# Designing a nanobody against Abl interactor 1

Target, Abl interactor 1: MAELQMLLDEEIPAGKRALVESYQNLTRVADYCENNYVQAEDKRKALEETKAYTTQSLASVAYQINALANNVLQLLDIQASIYFSTQTSSQ

Starting nanobody (numbered sequentially, not by an antibody scheme): QVQLVESGGGLVQAGGSLRLACIASGRTSSLKAMAWFRQAPGKEREFVAAITLKFGFAYYGESVKGRFTISRDNAKNTVYLQMNRLKPEDTAVYFCAAAEEVTEELSREEEYDFWGQGTQVTVSS

Here is the predicted structure of the unmutated complex.
Amino acid sequence: MAELQMLLDEEIPAGKRALVESYQNLTRVADYCENNYVQAEDKRKALEETKAYTTQSLASVAYQINALANNVLQLLDIQASIYFSTQTSSQ
Amino acid sequence: QVQLVESGGGLVQAGGSLRLACIASGRTSSLKAMAWFRQAPGKEREFVAAITLKFGFAYYGESVKGRFTISRDNAKNTVYLQMNRLKPEDTAVYFCAAAEEVTEELSREEEYDFWGQGTQVTVSS
Repeated sequence: MAELQMLLDEEIPAGKRALVESYQNLTRVADYCENNYVQAEDKRKALEETKAYTTQSLASVAYQINALANNVLQLLDIQASIYFSTQTSSQ
Repeated sequence: QVQLVESGGGLVQAGGSLRLACIASGRTSSLKAMAWFRQAPGKEREFVAAITLKFGFAYYGESVKGRFTISRDNAKNTVYLQMNRLKPEDTAVYFCAAAEEVTEELSREEEYDFWGQGTQVTVSS
């Protein structure tokens, strides 16, 4: 029960908030990279920075999706255990 | 010039938690990424985690995924490493590093321009 409470009240909500913030920040990265390229004196350096931010941003989002998915799977495992306990009680 | 000072290290039992902080001072406006590395006795320095300061995207070394979380507070010029479910294998000196550029290879120590002196983390069985 402590595991279920932690998942429901803390871990899953925190993962959701992190993912929502990340997608908002992806738009900010895109805007930054576009403006940085347009205004840069060194276009090659601006493009390298765009590649870097793209790589780091996408790697981070992929990690967050995986972490949230693992928490949801753990929740489903706990719910299955509760369901079977409830079924035996109703007999 | 940029100076980095780590704090929060110490002795903790296996399964425990610690939170490290790294405070940047000096010309911090030039910094674009910060990271944590660690070095155990007799081993080479290992990448732990990195974060891009402007947009807050983080990623992790394989040995710490799911257990460690890097975060930043730009108002305080501080980056944190929350370390949970610590193992004896996590025993090391933890170094803060900072870079003036975000690169595709932020797990490589060569990408970092400034380094702290390190803080000892010891995890007992």

Every structure and outcome here reflects a computer prediction of the interface, not a laboratory measurement.

## Step 1: Isoleucine in place of Val102

Q: The template, meaning the best design so far, begins as the starting nanobody. Its Val102, in the CDR3 loop, rests against target Ala52 and Tyr53. True or false: isoleucine here would boost predicted affinity.

A: False; predicted affinity stays about level, and the template is unchanged. Isoleucine touches the same residues, so its extra carbon seems to add little.

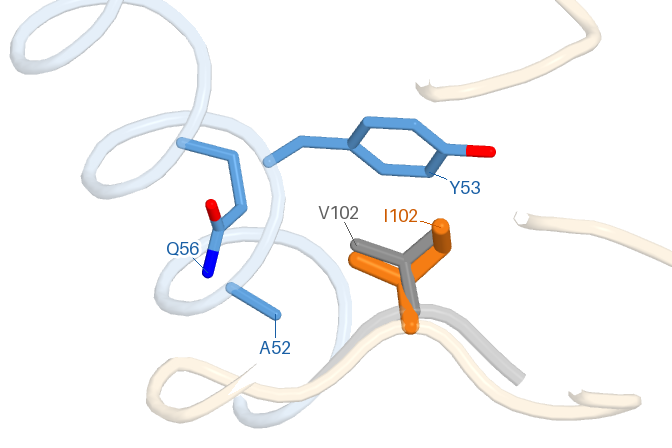
Isoleucine (orange) in place of binder Val102 (gray), with target Ala52, Tyr53 and Gln56 (blue). Only one of the repeated predictions is pictured each time, with dashes for its possible hydrogen bonds; the text follows the consensus of the predictions, so the two can differ.

## Step 2: Threonine in place of Phe55

Q: Binder Phe55, in CDR2, lies against target Arg28, Val29, Tyr32 and Tyr53, while its backbone hydrogen-bonds to target Asn25. Good or bad for predicted binding: threonine in its place?

A: Bad, by a large computed margin, so Phe55 stays. The variant has no reliable modelled position on the target. Small, polar threonine probably cannot cover the surface that the ring buries.

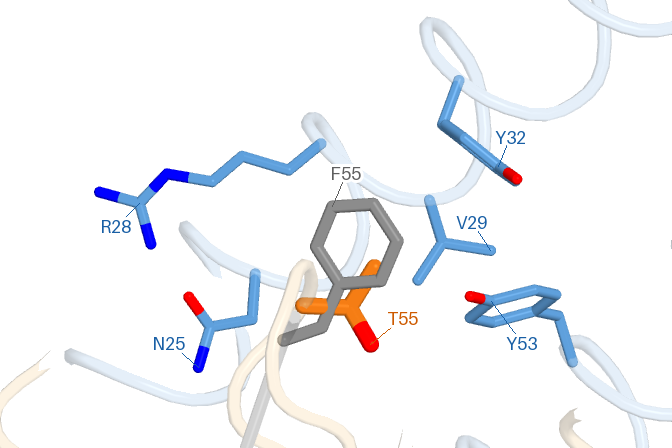
Threonine in place of binder Phe55, with target Asn25, Arg28, Val29, Tyr32 and Tyr53.

## Step 3: Threonine in place of Val102

Q: How would predicted binding shift with threonine in place of binder Val102, which touches target Ala52 and Tyr53?

A: It is expected to weaken, so valine remains. The variant cannot be placed on the target with confidence. Threonine has roughly valine's shape but trades a methyl for a hydroxyl. Since isoleucine is tolerated, this spot appears to prefer a nonpolar side chain.

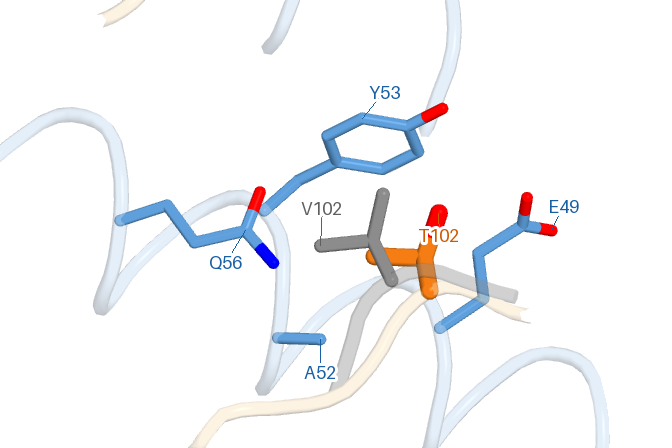
Threonine in place of binder Val102, with target Glu49, Ala52, Tyr53 and Gln56.

## Step 4: Histidine in place of Tyr59

Q: Binder Tyr59, in CDR2, leans on target Gln56. Which is predicted to bind more tightly, a variant with histidine here or the template?

A: Neither; their predictions look equivalent, and the swap is not kept. Histidine hydrogen-bonds to target Gln56 and touches both it and Ser60. These gains may merely offset the loss of the larger ring.

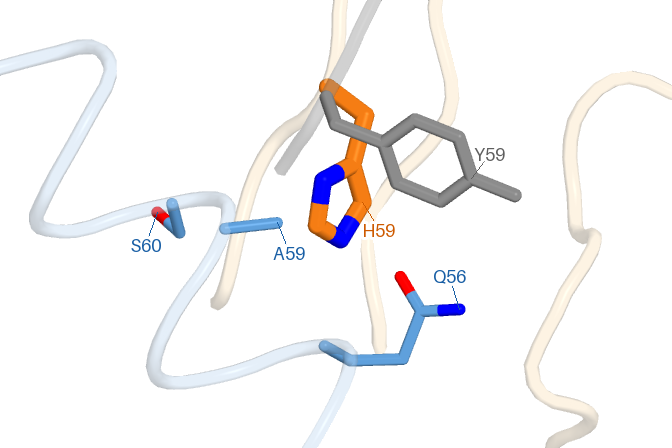
Histidine in place of binder Tyr59, with target Gln56, Ala59 and Ser60.

## Step 5: Histidine in place of Phe57

Q: Binder Phe57, in CDR2, nestles among target Ser22, Asn25, Leu26, Val29, Ser57 and Ser60. True or false: histidine here would raise predicted affinity.

A: False; predicted affinity falls sharply, and phenylalanine is retained. No dependable arrangement of the complex emerges. Histidine's smaller, more polar ring is probably a poor partner for the hydrophobic Leu26 and Val29 of the target.

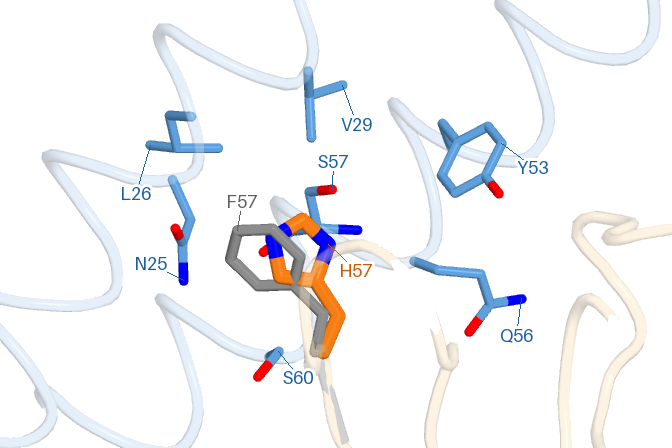
Histidine in place of binder Phe57, laid onto the template's pose, with target residues including Leu26, Val29, Ser57 and Ser60.

## Step 6: Leucine in place of Thr52

Q: Binder Thr52, in CDR2, touches target Tyr53. Is leucine in its place good or bad for predicted binding?

A: Good. Modelled binding improves, and the Leu52 design becomes the template. Leucine meets the same target tyrosine, so the likely gain is a better match, with a larger, wholly nonpolar side chain against the aromatic ring.

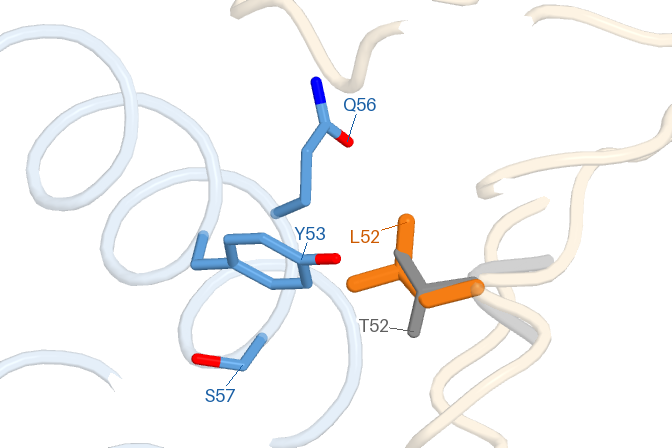
Leucine in place of binder Thr52, with target Tyr53, Gln56 and Ser57.

## Step 7: Asparagine in place of Tyr59

Q: The template still has Tyr59 resting on target Gln56. How would predicted binding shift if the binder took on asparagine here?

A: It is expected to strengthen greatly, and Asn59 joins Leu52 in the template. Asparagine hydrogen-bonds to the backbone of target Gln56 and Ser60 and to the Gln56 side chain, and it touches target Ala59 and Ser60. Its short amide probably fits close to the helix, allowing backbone bonds that neither tyrosine nor histidine makes.

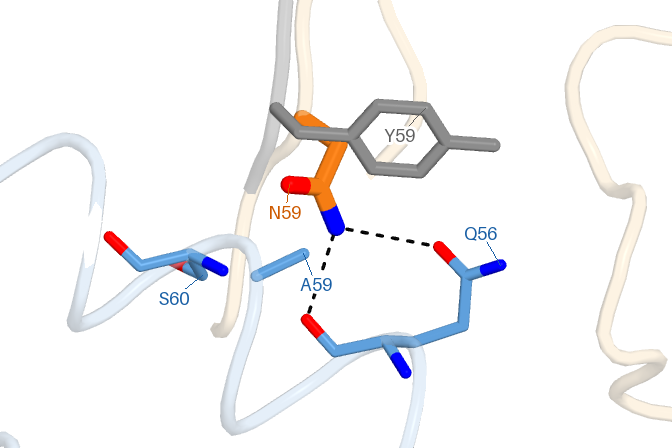
Asparagine in place of binder Tyr59, with target Gln56, Ala59 and Ser60.

## Step 8: Tyrosine in place of Leu106

Q: Binder Leu106, in CDR3, also lies against target Gln56. Compare a tyrosine variant with the template: which is modelled to bind more tightly?

A: Neither has a clear predicted edge, so the template stands. Tyrosine still touches target Gln56, but binder Asn59 loses its hydrogen bond to that side chain, and the backbone of binder Glu104 loses its bond to the same residue. The contacts do not explain why these losses cost so little.

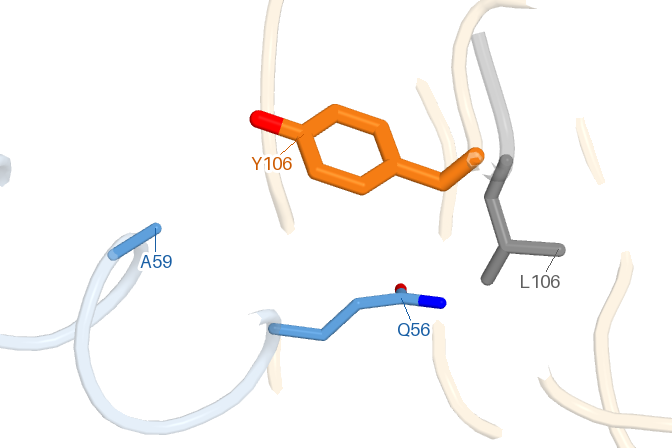
Tyrosine in place of binder Leu106, with target Gln56 and Ala59.

## Step 9: Phenylalanine in place of Leu106

Q: True or false: phenylalanine in place of binder Leu106, which touches target Gln56, would boost predicted affinity.

A: False; computed affinity holds about level, and leucine stays. Phenylalanine keeps the contact, while binder Asn59 and Glu104 lose the same hydrogen bonds as with tyrosine. The tyrosine hydroxyl therefore seems to matter little.

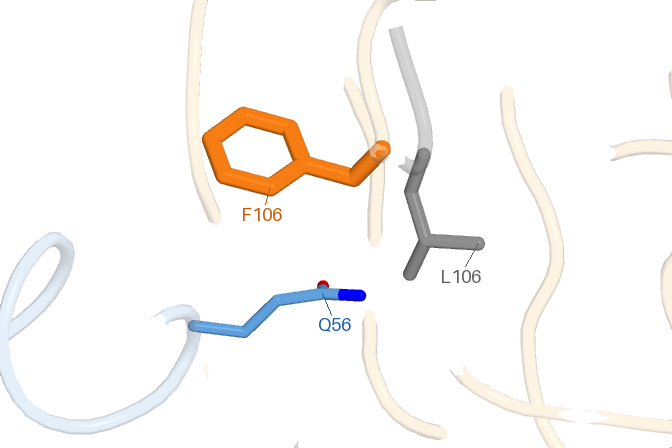
Phenylalanine in place of binder Leu106, with target Gln56.

## Step 10: Arginine in place of Glu101

Q: Binder Glu101, in CDR3, sits near target Glu49, and both are negatively charged. Good or bad for predicted binding: arginine at position 101?

A: Neither; the prediction is about the same, and the swap is dropped. Arginine removes the like-charge pairing but finds no consistent partner on the target. The original repulsion may be weak, perhaps because water screens it.

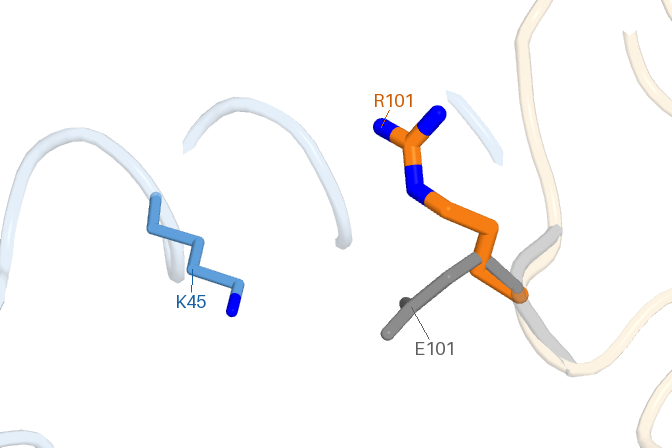
Arginine in place of binder Glu101, with target Lys45.

## Step 11: Alanine in place of Leu106

Q: How would predicted binding shift with alanine in place of binder Leu106, which rests on target Gln56?

A: It is not expected to shift, and the template carries on. Alanine only grazes target Gln56. Binder Asn59 loses its bond to that side chain and its contact with target Ala59, while binder Glu104 is no longer near the like-charged target Glu48. These effects may cancel, or position 106 may simply contribute little.

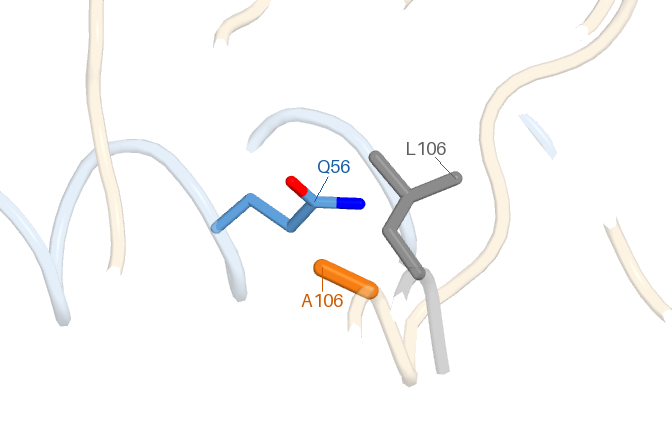
Alanine in place of binder Leu106, with target Gln56.

## Step 12: Isoleucine in place of Leu52

Q: In the current template, binder Leu52 touches target Gln56 as well as Tyr53. Which has the tighter predicted binding, an isoleucine variant or the template?

A: Neither; they are modelled as about equal, so Leu52 remains. Isoleucine keeps the same partners. Elsewhere, binder Lys54 gains contact with target Tyr32, and binder Glu104 loses a hydrogen bond to target Thr55. Nonpolar bulk seems to matter more here than where the side chain branches.

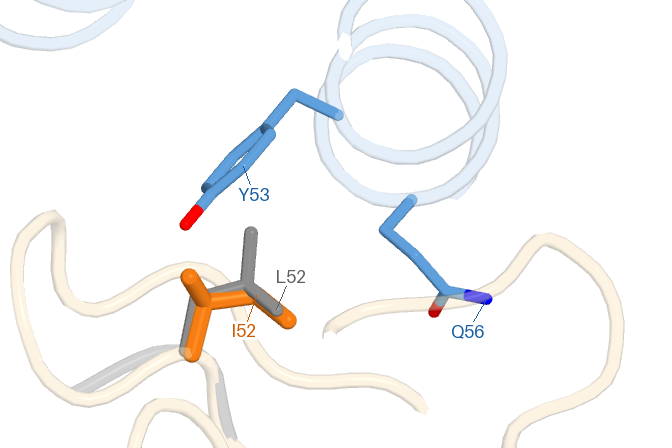
Isoleucine in place of binder Leu52, with target Tyr53 and Gln56.

## Step 13: Isoleucine in place of Phe55

Q: Binder Phe55 contacts target Asn25, Arg28, Val29, Tyr32 and Tyr53. True or false: isoleucine in its place would increase predicted affinity.

A: False; predicted affinity drops steeply, and the swap is discarded. Isoleucine still touches target Asn25, Arg28, Val29 and Tyr53, but loses the Tyr32 contact and the backbone bond to Asn25. A new salt bridge between binder Glu101 and target Lys45 does not compensate. Hydrophobicity apparently falls short without the ring's reach and flat face.

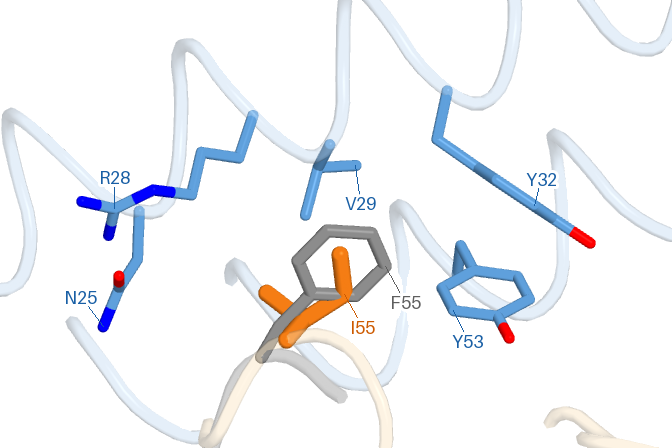
Isoleucine in place of binder Phe55, with target Asn25, Arg28, Val29, Tyr32 and Tyr53.

## Step 14: Serine in place of Thr103

Q: Binder Thr103, in CDR3, hydrogen-bonds through its backbone to target Gln56. Is serine here good or bad for predicted binding?

A: Neither good nor bad in the prediction, so threonine stays. Serine preserves the bond. Because that contact uses the binder's main chain, threonine's extra methyl group is probably dispensable.

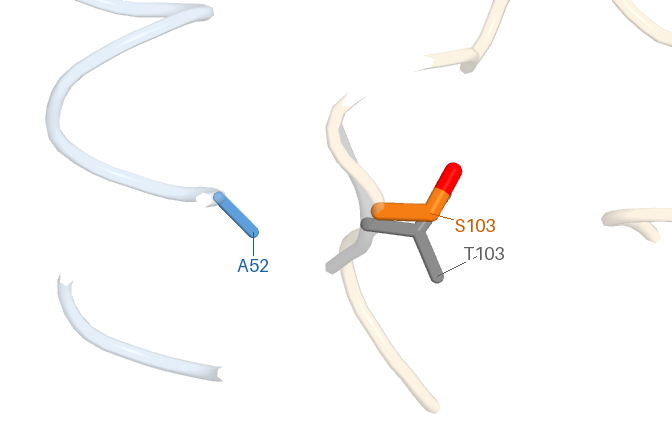
Serine in place of binder Thr103, with target Ala52.

## Step 15: Aspartate in place of Phe55

Q: Binder Phe55 bonds to target Asn25 and sits among target Arg28, Val29, Tyr32 and Tyr53. How would predicted binding respond to aspartate here?

A: It is expected to weaken greatly, leaving the template unchanged. Where this variant sits on the target is uncertain. Burying a charge beside valine and aromatic rings probably costs more than any attraction to target Arg28 could repay.

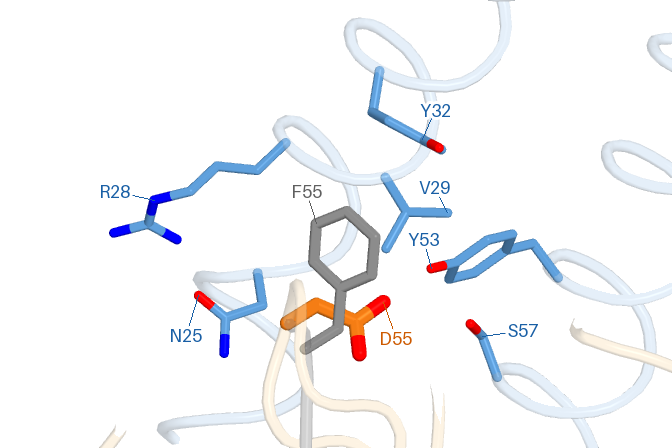
Aspartate in place of binder Phe55, with target Asn25, Arg28, Val29, Tyr32, Tyr53 and Ser57.

## Step 16: Methionine in place of Leu106

Q: Binder Leu106 touches target Gln56. Compare a methionine variant with the template: which is predicted to hold the target more tightly?

A: Neither; computed binding is similar, and leucine is kept. Methionine maintains the contact, while binder Glu104 stops touching target Ala52. With small, aromatic and flexible replacements all faring alike, position 106 looks permissive.

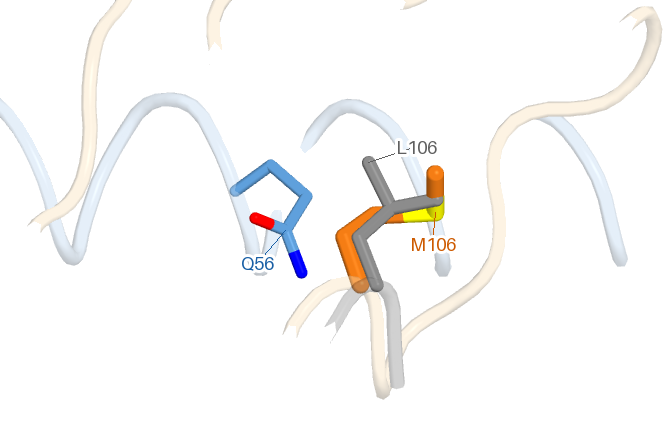
Methionine in place of binder Leu106, with target Gln56.

## Step 17: Leucine in place of Phe55

Q: True or false: leucine in place of binder Phe55, which contacts target Asn25, Arg28, Val29, Tyr32 and Tyr53, would boost predicted affinity.

A: False; predicted affinity goes down, and Phe55 stays. Leucine touches target Arg28, Val29 and Tyr53, and its backbone bonds to Asn25 and Tyr53, but it misses Tyr32.

Other contacts rearrange. Binder Lys32, Lys54 and Phe57 gain packing against target Glu49, Tyr32 and Tyr53, respectively. Binder Leu52 loses contact with target Gln56, and binder Glu104 no longer bonds to target Thr55 or lies near Glu48. Keeping the Asn25 bond may be why leucine costs less than isoleucine, though neither seems able to stand in for the ring.

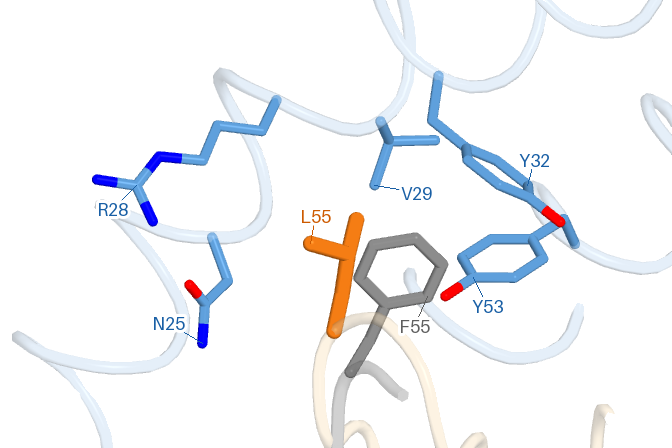
Leucine in place of binder Phe55, with target Asn25, Arg28, Val29, Tyr32 and Tyr53.

## The best design

The best design carries leucine in place of Thr52 and asparagine in place of Tyr59, both in CDR2. Its predicted binding is far better than the starting nanobody's, and its interface is modelled with confidence.

Final nanobody: QVQLVESGGGLVQAGGSLRLACIASGRTSSLKAMAWFRQAPGKEREFVAAILLKFGFANYGESVKGRFTISRDNAKNTVYLQMNRLKPEDTAVYFCAAAEEVTEELSREEEYDFWGQGTQVTVSS

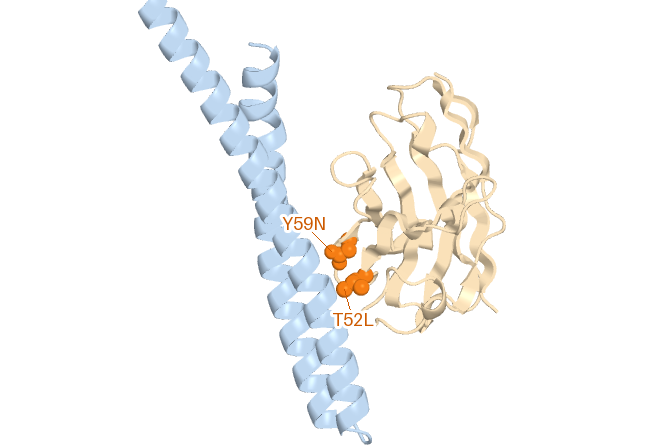
The whole final complex, with the target pale blue, the binder pale orange and the binder's Leu52 and Asn59 side chains as orange spheres.

## What this target wants from a binder

The predictions favor a hydrophobic CDR2 set against the target's helices. Binder Phe55 covers target Arg28, Val29, Tyr32 and Tyr53, and binder Phe57 sits by target Leu26 and Val29. Around target Tyr53, they favor aliphatic side chains: leucine or isoleucine at binder position 52, and valine or isoleucine at 102 in CDR3. At binder position 59 they favor asparagine, whose short amide reaches the backbone of target Gln56 and Ser60.

The swaps tried at binder positions 101, 103 and 106 make little predicted difference. Other modelled contacts remain untested, including the salt bridge from binder Lys32 to target Glu49 and the framework contacts with target Tyr63.

The predictions argue against giving up the ring at binder position 55, even for another hydrophobic group, and against adding polarity at 55, 57 or 102.